Designing a minibinder against an exonuclease domain-containing protein

The target was an exonuclease domain-containing protein from Candidatus Hodgkinia cicadicola.

Target sequence: MIKLNKLLNTTTCVCEVVIDTETTGLDPKHDRIIELAAIEMINGKRTSRVFHSYFNPFPIKVSTSAMAINGLTNEFLSTKPKFKDRVNQFLDLIKNRSLVAHNAVFDAAMINNELTRIGLTNIPNNQWIDTLKLARNLFPGKRNSLSILCKRYKIKSNGQSHSAITDCENLLTLYNLMYFDKTNSILKLSND

Starting minibinder: MEEEIEKILEEIKSADPEQMGEVLRKIRKLVEKSKNEEEAKEIVRRAAPAMLKNGYGVYHLFRR

Computed backbone of the complex, before any changes:
């Protein structure tokens, strides 16, 4: 009997969505989503299905510290749709998909609070995959922010750090690279 | 066995994301047919880098 067979996945198709948010601040109870990006991947490879939107957070304003990081101004956002105006397109994309985020507890809380505000059902906790947990297993005791991991894996950004769409693209690449490391550990591969 | 692996490596290069499901099934079948553990590991050692190079998630070979 081949022991490796016990470790093999029997699923023929894995459908996932990589998600990233930018927000007015760091408190999911009071802060709002101002940018939401989501990229579908099937078997780890991105498809053409993408959601990307900015949102008007009125009456909440982007904090000075958040604006310094993400570059999104209250003036720019004042012309953007409300979360409710685009939510059905987002929900259609993520339907029957596992959701991948870096520090998923934060993105899940932000999205679920927006859904609650408009009377919609929350996304179940078991739908989320947290890449920060994976990184902590691979690199215990180290800093594992998305930007640090991108540096560690030499992922070239298209220059717009703290843009939700750029961070989604980077996270998709990072997710695949981190799992390649995990596969090597499982197989105890030597040099190739 | 070698001919089958080489065919799978070519399919990885040309598959779209949905076609990759069938390629994964072929990889699993080759692992199941392996004579021993080393042959089974060698199939994965060759397939996994090819999947990654072509933008696919290697974790789909393994249970989470």
């Amino acid at each position: 009997m081949i022991k490796l067979n016990k470790l093999l996945n029997t699923t023929t198709c894995v459908c996932e969505v990589v998600i990233d948010t930018e927000t007015t601040g760091l408190d999911p109870k009071h802060d709002r989503i101002i940018e939401l990006a989501a990229i579908e991947m099937i078997n780890g490879k991105r498809t053409s299905r993408v959601f990307h939107s900015y949102f008007n957070p009125f009456p909440i304003k982007v904090s000075t510290s958040a604006m310094a990081i993400n570059g999104l101004t209250n003036e720019f956002l004042s012309t953007k749709p409300k979360f409710k105006d685009r939510v059905n397109q987002f929900l259609d994309l993520i339907k029957n998909r596992s959701l991948v985020a870096h520090n998923a507890v934060f993105d899940a809380a932000m999205i679920n609070n927006e859904l609650t505000r408009i009377g919609l059902t929350n996304i179940p906790n078991n739908q989320w995959i947290d890449t920060l947990k994976l990184a902590r297993n691979l690199f215990p005791g180290k800093r594992n922010s998305l930007s640090i991991l991108c540096k560690r894996y030499k992922i070239k950004s298209n220059g717009q750090s703290h843009s939700a769409i750029t961070d989604c693209e980077n996270l998709l690449t990072l997710y695949n690279l981190m799992y390649f490391d995990k596969t090597n550990s499982i197989l105890k591969l030597s040099n190739d | 066995m070698e001919e089958e692996i080489e065919k799978i490596l070519e399919e990885i290069k040309s598959a779209d994301p949905e076609q990759m499901g069938e390629v994964l099934r072929k990889i699993r079948k080759l692992v199941e047919k392996s004579k021993n553990e080393e042959e089974a590991k060698e199939i994965v050692r060759r397939a996994a880098p090819a999947m990654l190079k072509n933008g696919y998630g290697v974790y789909h070979l393994f249970r989470r």

Every structure and binding effect described here was predicted by computation, not measured.

The first trial combined V44M and Y59K, which were predicted to diminish binding. Val44, in the binder's third helix, had packed against the target's Leu187. Tyr59, in the binder's tail loop, had hydrogen-bonded to the target's Glu16 and rested against its Tyr175 and Tyr179. The variant could not be placed reliably on the target, leaving neither edit individually accountable. The starting design remained the incumbent, the best design so far.

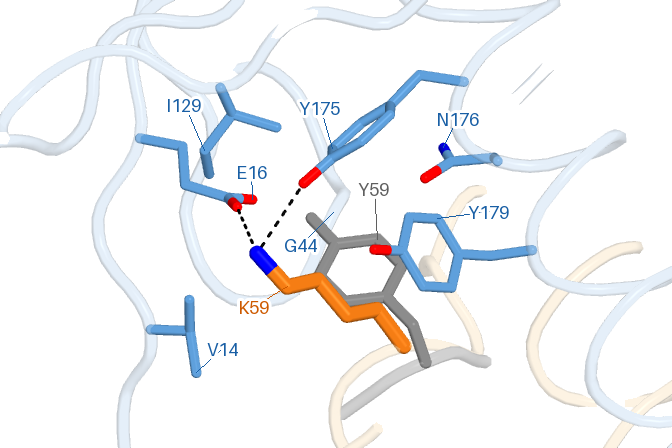
Y59K near the target's Glu16, Tyr175 and Tyr179, with the old side chain gray, the new one orange and target residues blue. In every panel, a dashed line is a polar contact in that particular model; the text counts only contacts that most of the models share.

With R28A and S34D, the design was expected to be a weaker binder. Arg28, in the binder's second helix, had lain along target residues Leu8 to Thr10 and hydrogen-bonded to the backbone of Asn9 and Thr11, which alanine's side chain cannot do. Binder Ser34 had only grazed the target's Ile2. Losing the arginine was a plausible cause, but no dependable model of the complex emerged. Both edits were dropped.

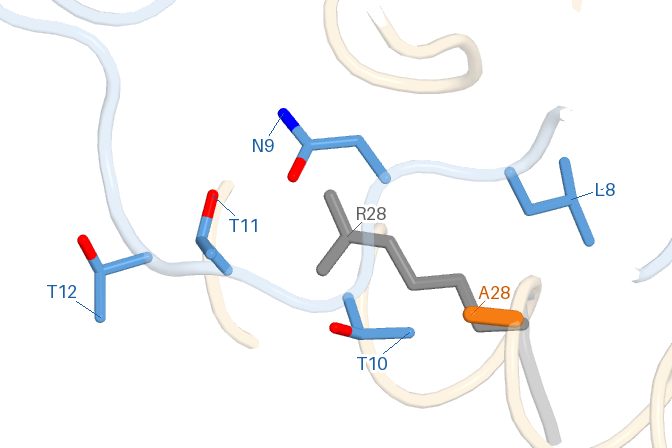
R28A beside target residues Leu8 to Thr12.

S34W and A40Y together were computed to be unfavorable. Both small binder residues had sat at the fringe of the target's Ile2, with Ala40 also near its Leu4. Large aromatic rings may not have fitted there, although the variant's placement was too uncertain to tell. The incumbent stayed.

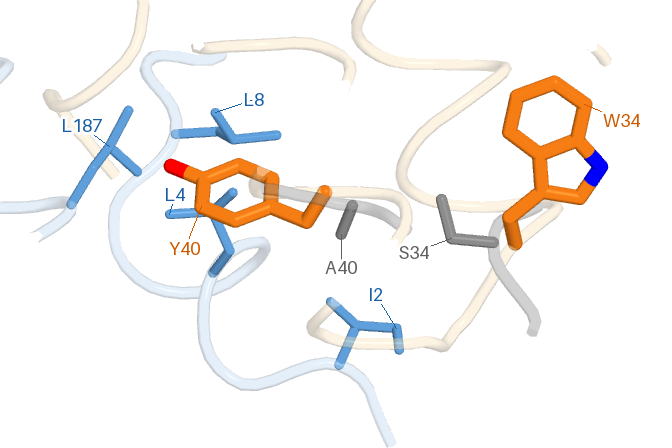
A40Y and S34W laid onto the earlier design's pose, near the target's Ile2, Leu4, Leu8 and Leu187.

The next trial, A48M with R64V, was predicted to boost binding. In the binder's third helix, Ala48 had touched only the target's Phe180, whereas methionine also reached Thr183 and Leu189. At the binder's tip, Val64 gave up arginine's salt bridge to the target's Glu16 and settled against its Tyr179 and Ile186. Added nonpolar packing probably outweighed the lost charge pair, though the edits' shares could not be separated. Both entered the incumbent.

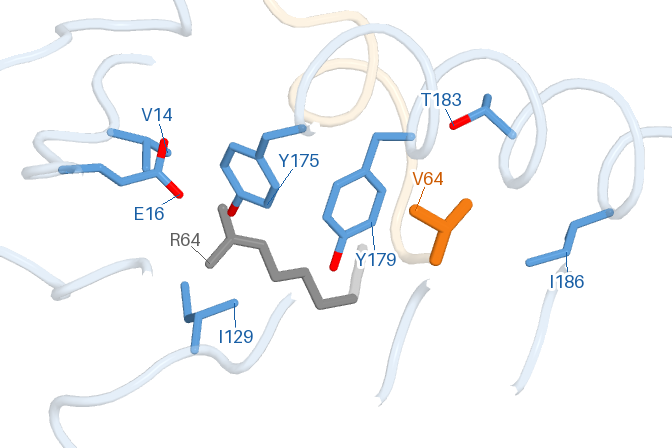
R64V with the target's Glu16, Tyr179 and Ile186.

Y59R alone was expected to give a much stronger binder. Arginine kept tyrosine's packing against the target's Tyr175 and Tyr179, replaced the hydrogen bond to Glu16 with a salt bridge, and added a hydrogen bond to Tyr175. Its flat, charged end can lie against aromatic rings while pairing with an acid, which likely suited this site, especially with Arg64 gone. The edit was carried forward.

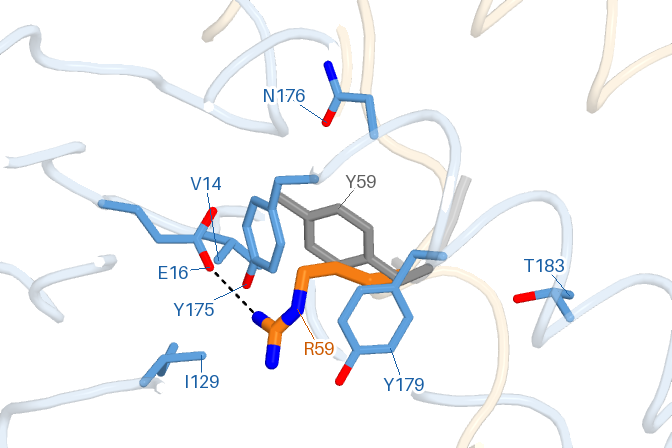
Y59R among the target's Glu16, Tyr175 and Tyr179.

Pairing E32T with R59M was computed to be unfavorable. Binder Met59 still packed against the target's Tyr175 and Tyr179, but the salt bridge to Glu16 and the hydrogen bond to Tyr175 disappeared. In the second helix, Thr32 only brushed the target's Leu8, where glutamate had packed. The result suggested that packing alone was insufficient at position 59, though Thr32 may have contributed. Neither edit was kept.

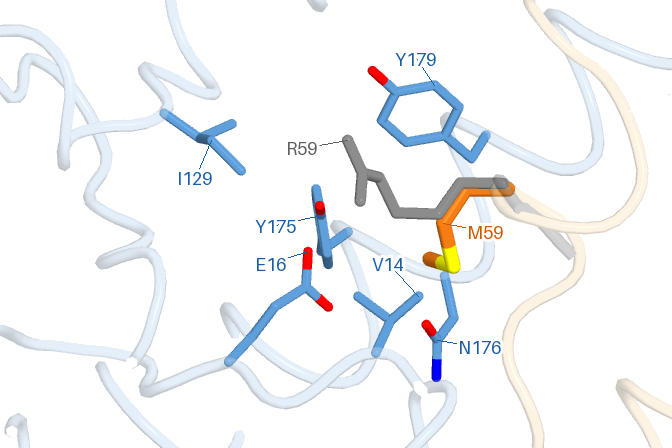
R59M near the target's Glu16, Tyr175, Asn176 and Tyr179.

V31A and K41E were predicted to diminish binding sharply. Shortening binder Val31 removed most of its contact with the target's Leu8. Binder Lys41 had packed on the target's Leu4 and Leu189 and hydrogen-bonded to the Lys188 backbone; glutamate retained only Leu4 and bonded to Ser190 instead. Binder Arg28 also lost its backbone hydrogen bonds to the target. Thinner packing and the charge reversal could both have mattered, and the incumbent stood.

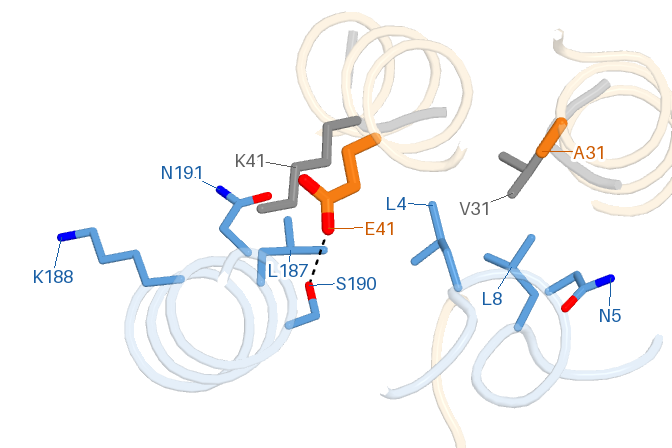
K41E and V31A with the target's Leu4, Leu8, Lys188 and Ser190.

R63N left predicted binding about the same. Like arginine, asparagine in the binder's tail hydrogen-bonded to the backbone of the target's Leu7 and Leu8. It lost a bond to Lys6 and packing on Leu8, but gained a bond to Asn9. The link to Leu7 ran backbone to backbone, which may explain some of this tolerance. Arg63 stayed.

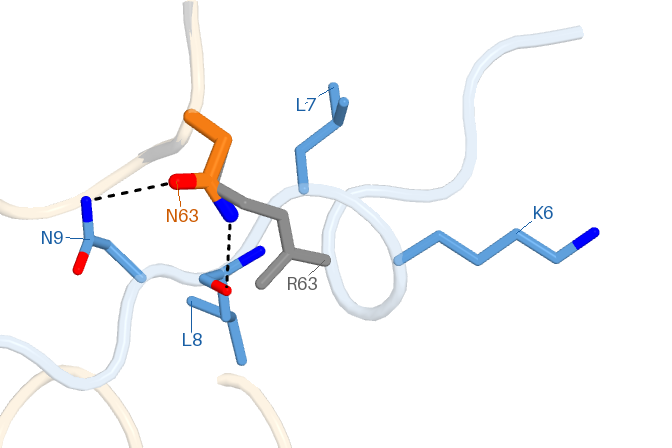
R63N alongside target residues Lys6 to Asn9.

The edit R45K was computed to be roughly neutral. In the binder's third helix, lysine reproduced arginine's packing on the target's Leu189 and its hydrogen bonds to the Leu189 backbone and Asn191. Either long, basic side chain apparently served, and the incumbent kept arginine.

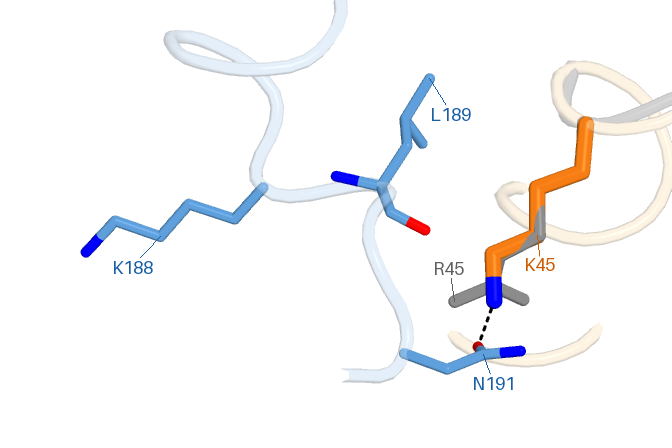
R45K beside the target's Lys188, Leu189 and Asn191.

With G55R, the design was expected to be a far weaker binder. Gly55, in the loop just after the binder's third helix, had made only glancing contact with the target's Gly44, Lys45 and Asn176. The variant had no trustworthy bound arrangement. Arginine may have lacked room, or the loop may have needed a backbone bend that glycine adopts most easily. Glycine was retained.

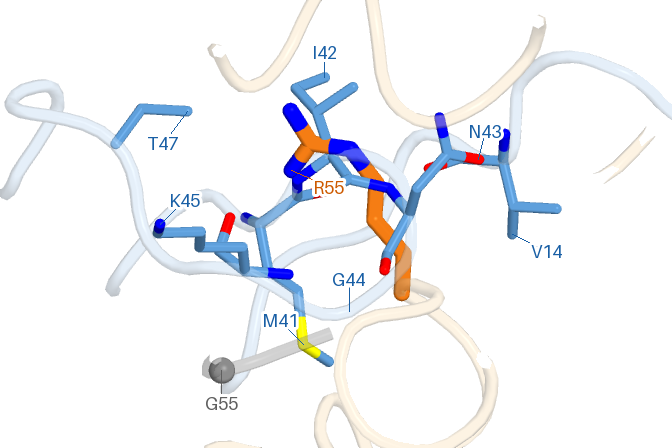
G55R laid onto the earlier design's pose, near target residues Met41 to Lys45.

Together, E18Q and S34D were computed to be strongly unfavorable. Binder residue 18 skimmed the target's Ile42 before and after, while Asp34 lost serine's faint contact with the target's Ile2. Farther away, binder Lys41 and Val44 came off the target's Leu189. The small local changes did not explain so large an effect. Both edits were discarded.

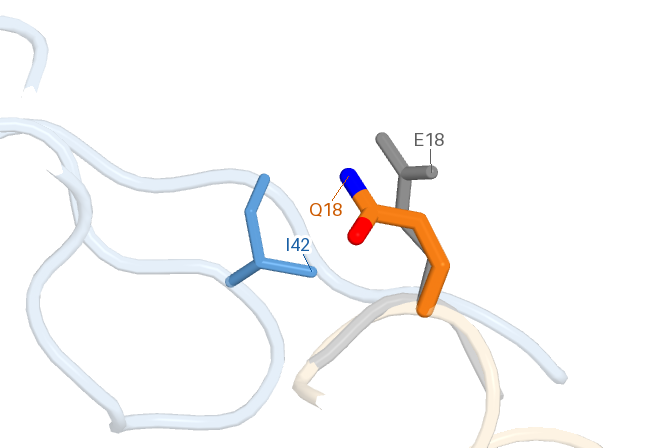
E18Q near the target's Ile42.

E32Q with M48L was predicted to diminish binding. Binder Gln32 packed on the target's Leu8 just as glutamate had. Leu48, however, touched only the target's Phe180, losing methionine's contacts with Thr183 and Leu189. Alanine had been similarly limited, so methionine's longer, unbranched chain seemed better able to span this surface, though position 48 was never edited alone. The incumbent was unchanged.

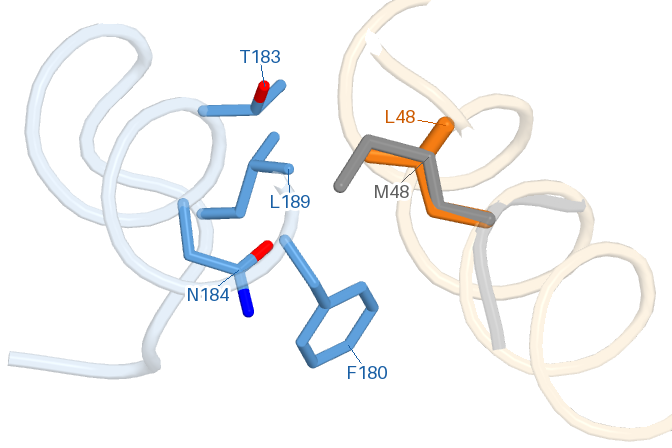
M48L facing the target's Phe180, Thr183 and Leu189.

A much weaker binder was expected from G21Y and H60S. Gly21, in the binder's second helix, had been close to the target's Thr12 and Asn43. Binder His60 had packed against the target's Thr11, Val14 and Asn43, with hydrogen bonds to Asn9 and Asn43. The variant could not be docked with confidence, so crowding by tyrosine and loss of histidine's contacts were both possible causes. Neither edit survived.

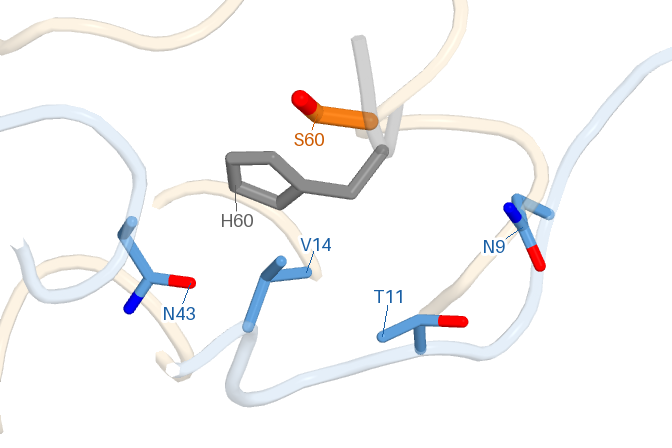
H60S laid onto the earlier design's pose, with the target's Asn9, Thr11, Val14 and Asn43.

N54T and H60A were computed to be favorable. Binder Thr54 preserved asparagine's backbone hydrogen bond to the target's Lys45. Ala60 touched only the target's Asn43, yet its neighbors gained contacts: Val58 packed on the target's Tyr179, and the backbones of Arg59 and Phe62 bonded to the target's Asn9 and Tyr179, respectively. A smaller residue may have let the tail reseat, although Thr54 could share the credit. Histidine was evidently dispensable, casting more suspicion on Tyr21 in the preceding trial. Both edits joined the incumbent.

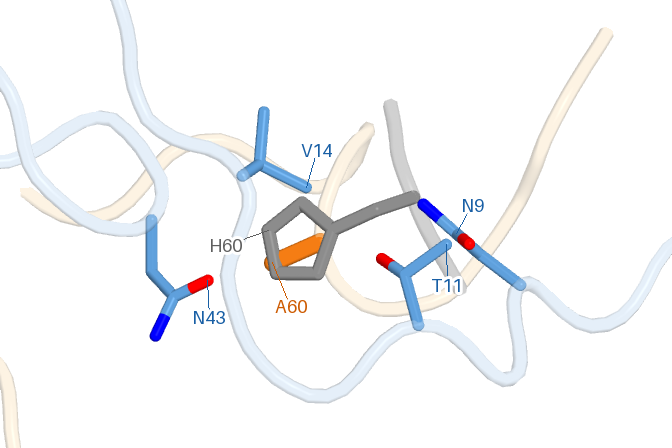
H60A near the target's Asn9, Thr11, Val14 and Asn43.

Combining R59H and A60L was predicted to diminish binding greatly. Binder His59 stayed against the target's Tyr175 and Tyr179, but offered Glu16 a hydrogen bond in place of a salt bridge. Leu60 added contact with the target's Val14, while binder Phe62 and Val64 lost their backbone bonds to its Tyr179. Lost charge and renewed bulk may both have unsettled the tail. The incumbent held.

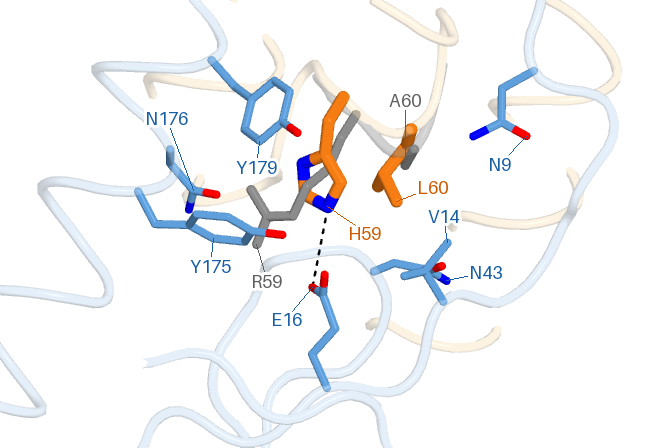
R59H and A60L with the target's Val14, Glu16, Asn43, Tyr175 and Tyr179.

P49M with Y56F was computed to be highly unfavorable. Binder residue 49 still packed on the target's Phe180, and residue 56 on its Asn43 and Lys45, so local contacts offered little explanation. However, binder Lys41 and Val44 lost their packing on the target's Leu189, and Arg45 lost its hydrogen bond there. Removing proline may have reshaped the third helix, though the missing tyrosine hydroxyl could also have mattered. Neither edit was adopted.

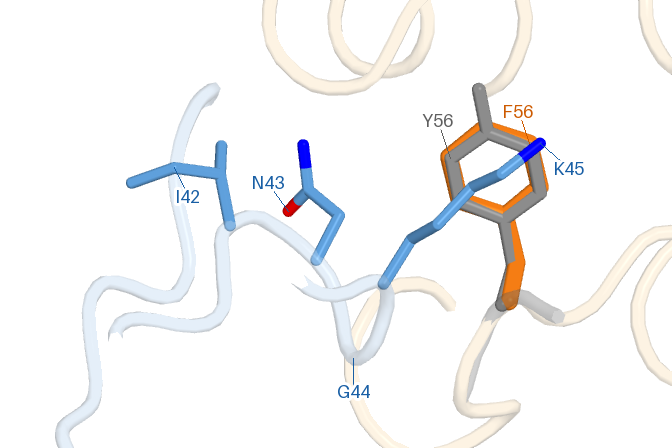
Y56F beside target residues Ile42 to Lys45.

The best design overall carried A48M, N54T, Y59R, H60A and R64V. It had a confidently modelled interface and was expected to be a much stronger binder than the start.

Final minibinder: MEEEIEKILEEIKSADPEQMGEVLRKIRKLVEKSKNEEEAKEIVRRAMPAMLKTGYGVRALFRV

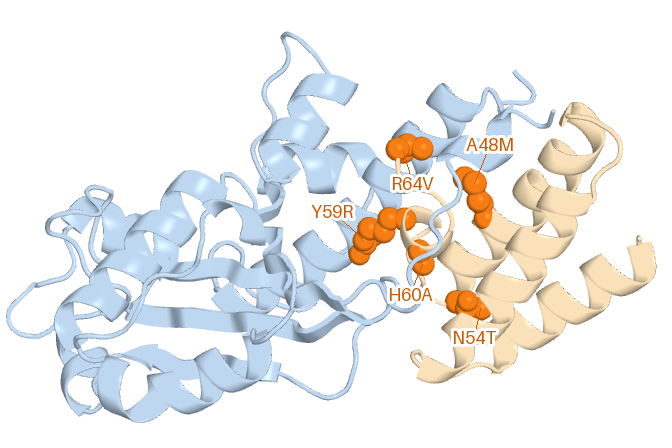
The final complex, with the target pale blue, the binder pale orange and side chains that differ from the start as orange spheres.

The predictions favored a binder that engaged this target through its second and third helices and its tail. The clearest preference was arginine at binder position 59, pairing with the target's Glu16 while lying against Tyr175 and Tyr179. Nonpolar side chains suited the surface nearby: binder Met48 spanned the target's Phe180, Thr183 and Leu189, and Val64 covered its Tyr179 and Ile186. Long, basic residues at binder positions 28, 41 and 45 supplied hydrogen bonds to the target's backbone, while binder Val31 packed on its Leu8. Alanine at 60, with threonine at 54, accompanied added tail contacts, and position 63 tolerated asparagine.

The predictions argued against replacing Gly55 with arginine. Less certainly, because the edits came in pairs, they disfavored bulky residues at binder positions 21, 34, 40 and 60, acids at 34 and 41, trimming Arg28 or Val31, and replacing Met48, Pro49, Tyr56 or Arg59.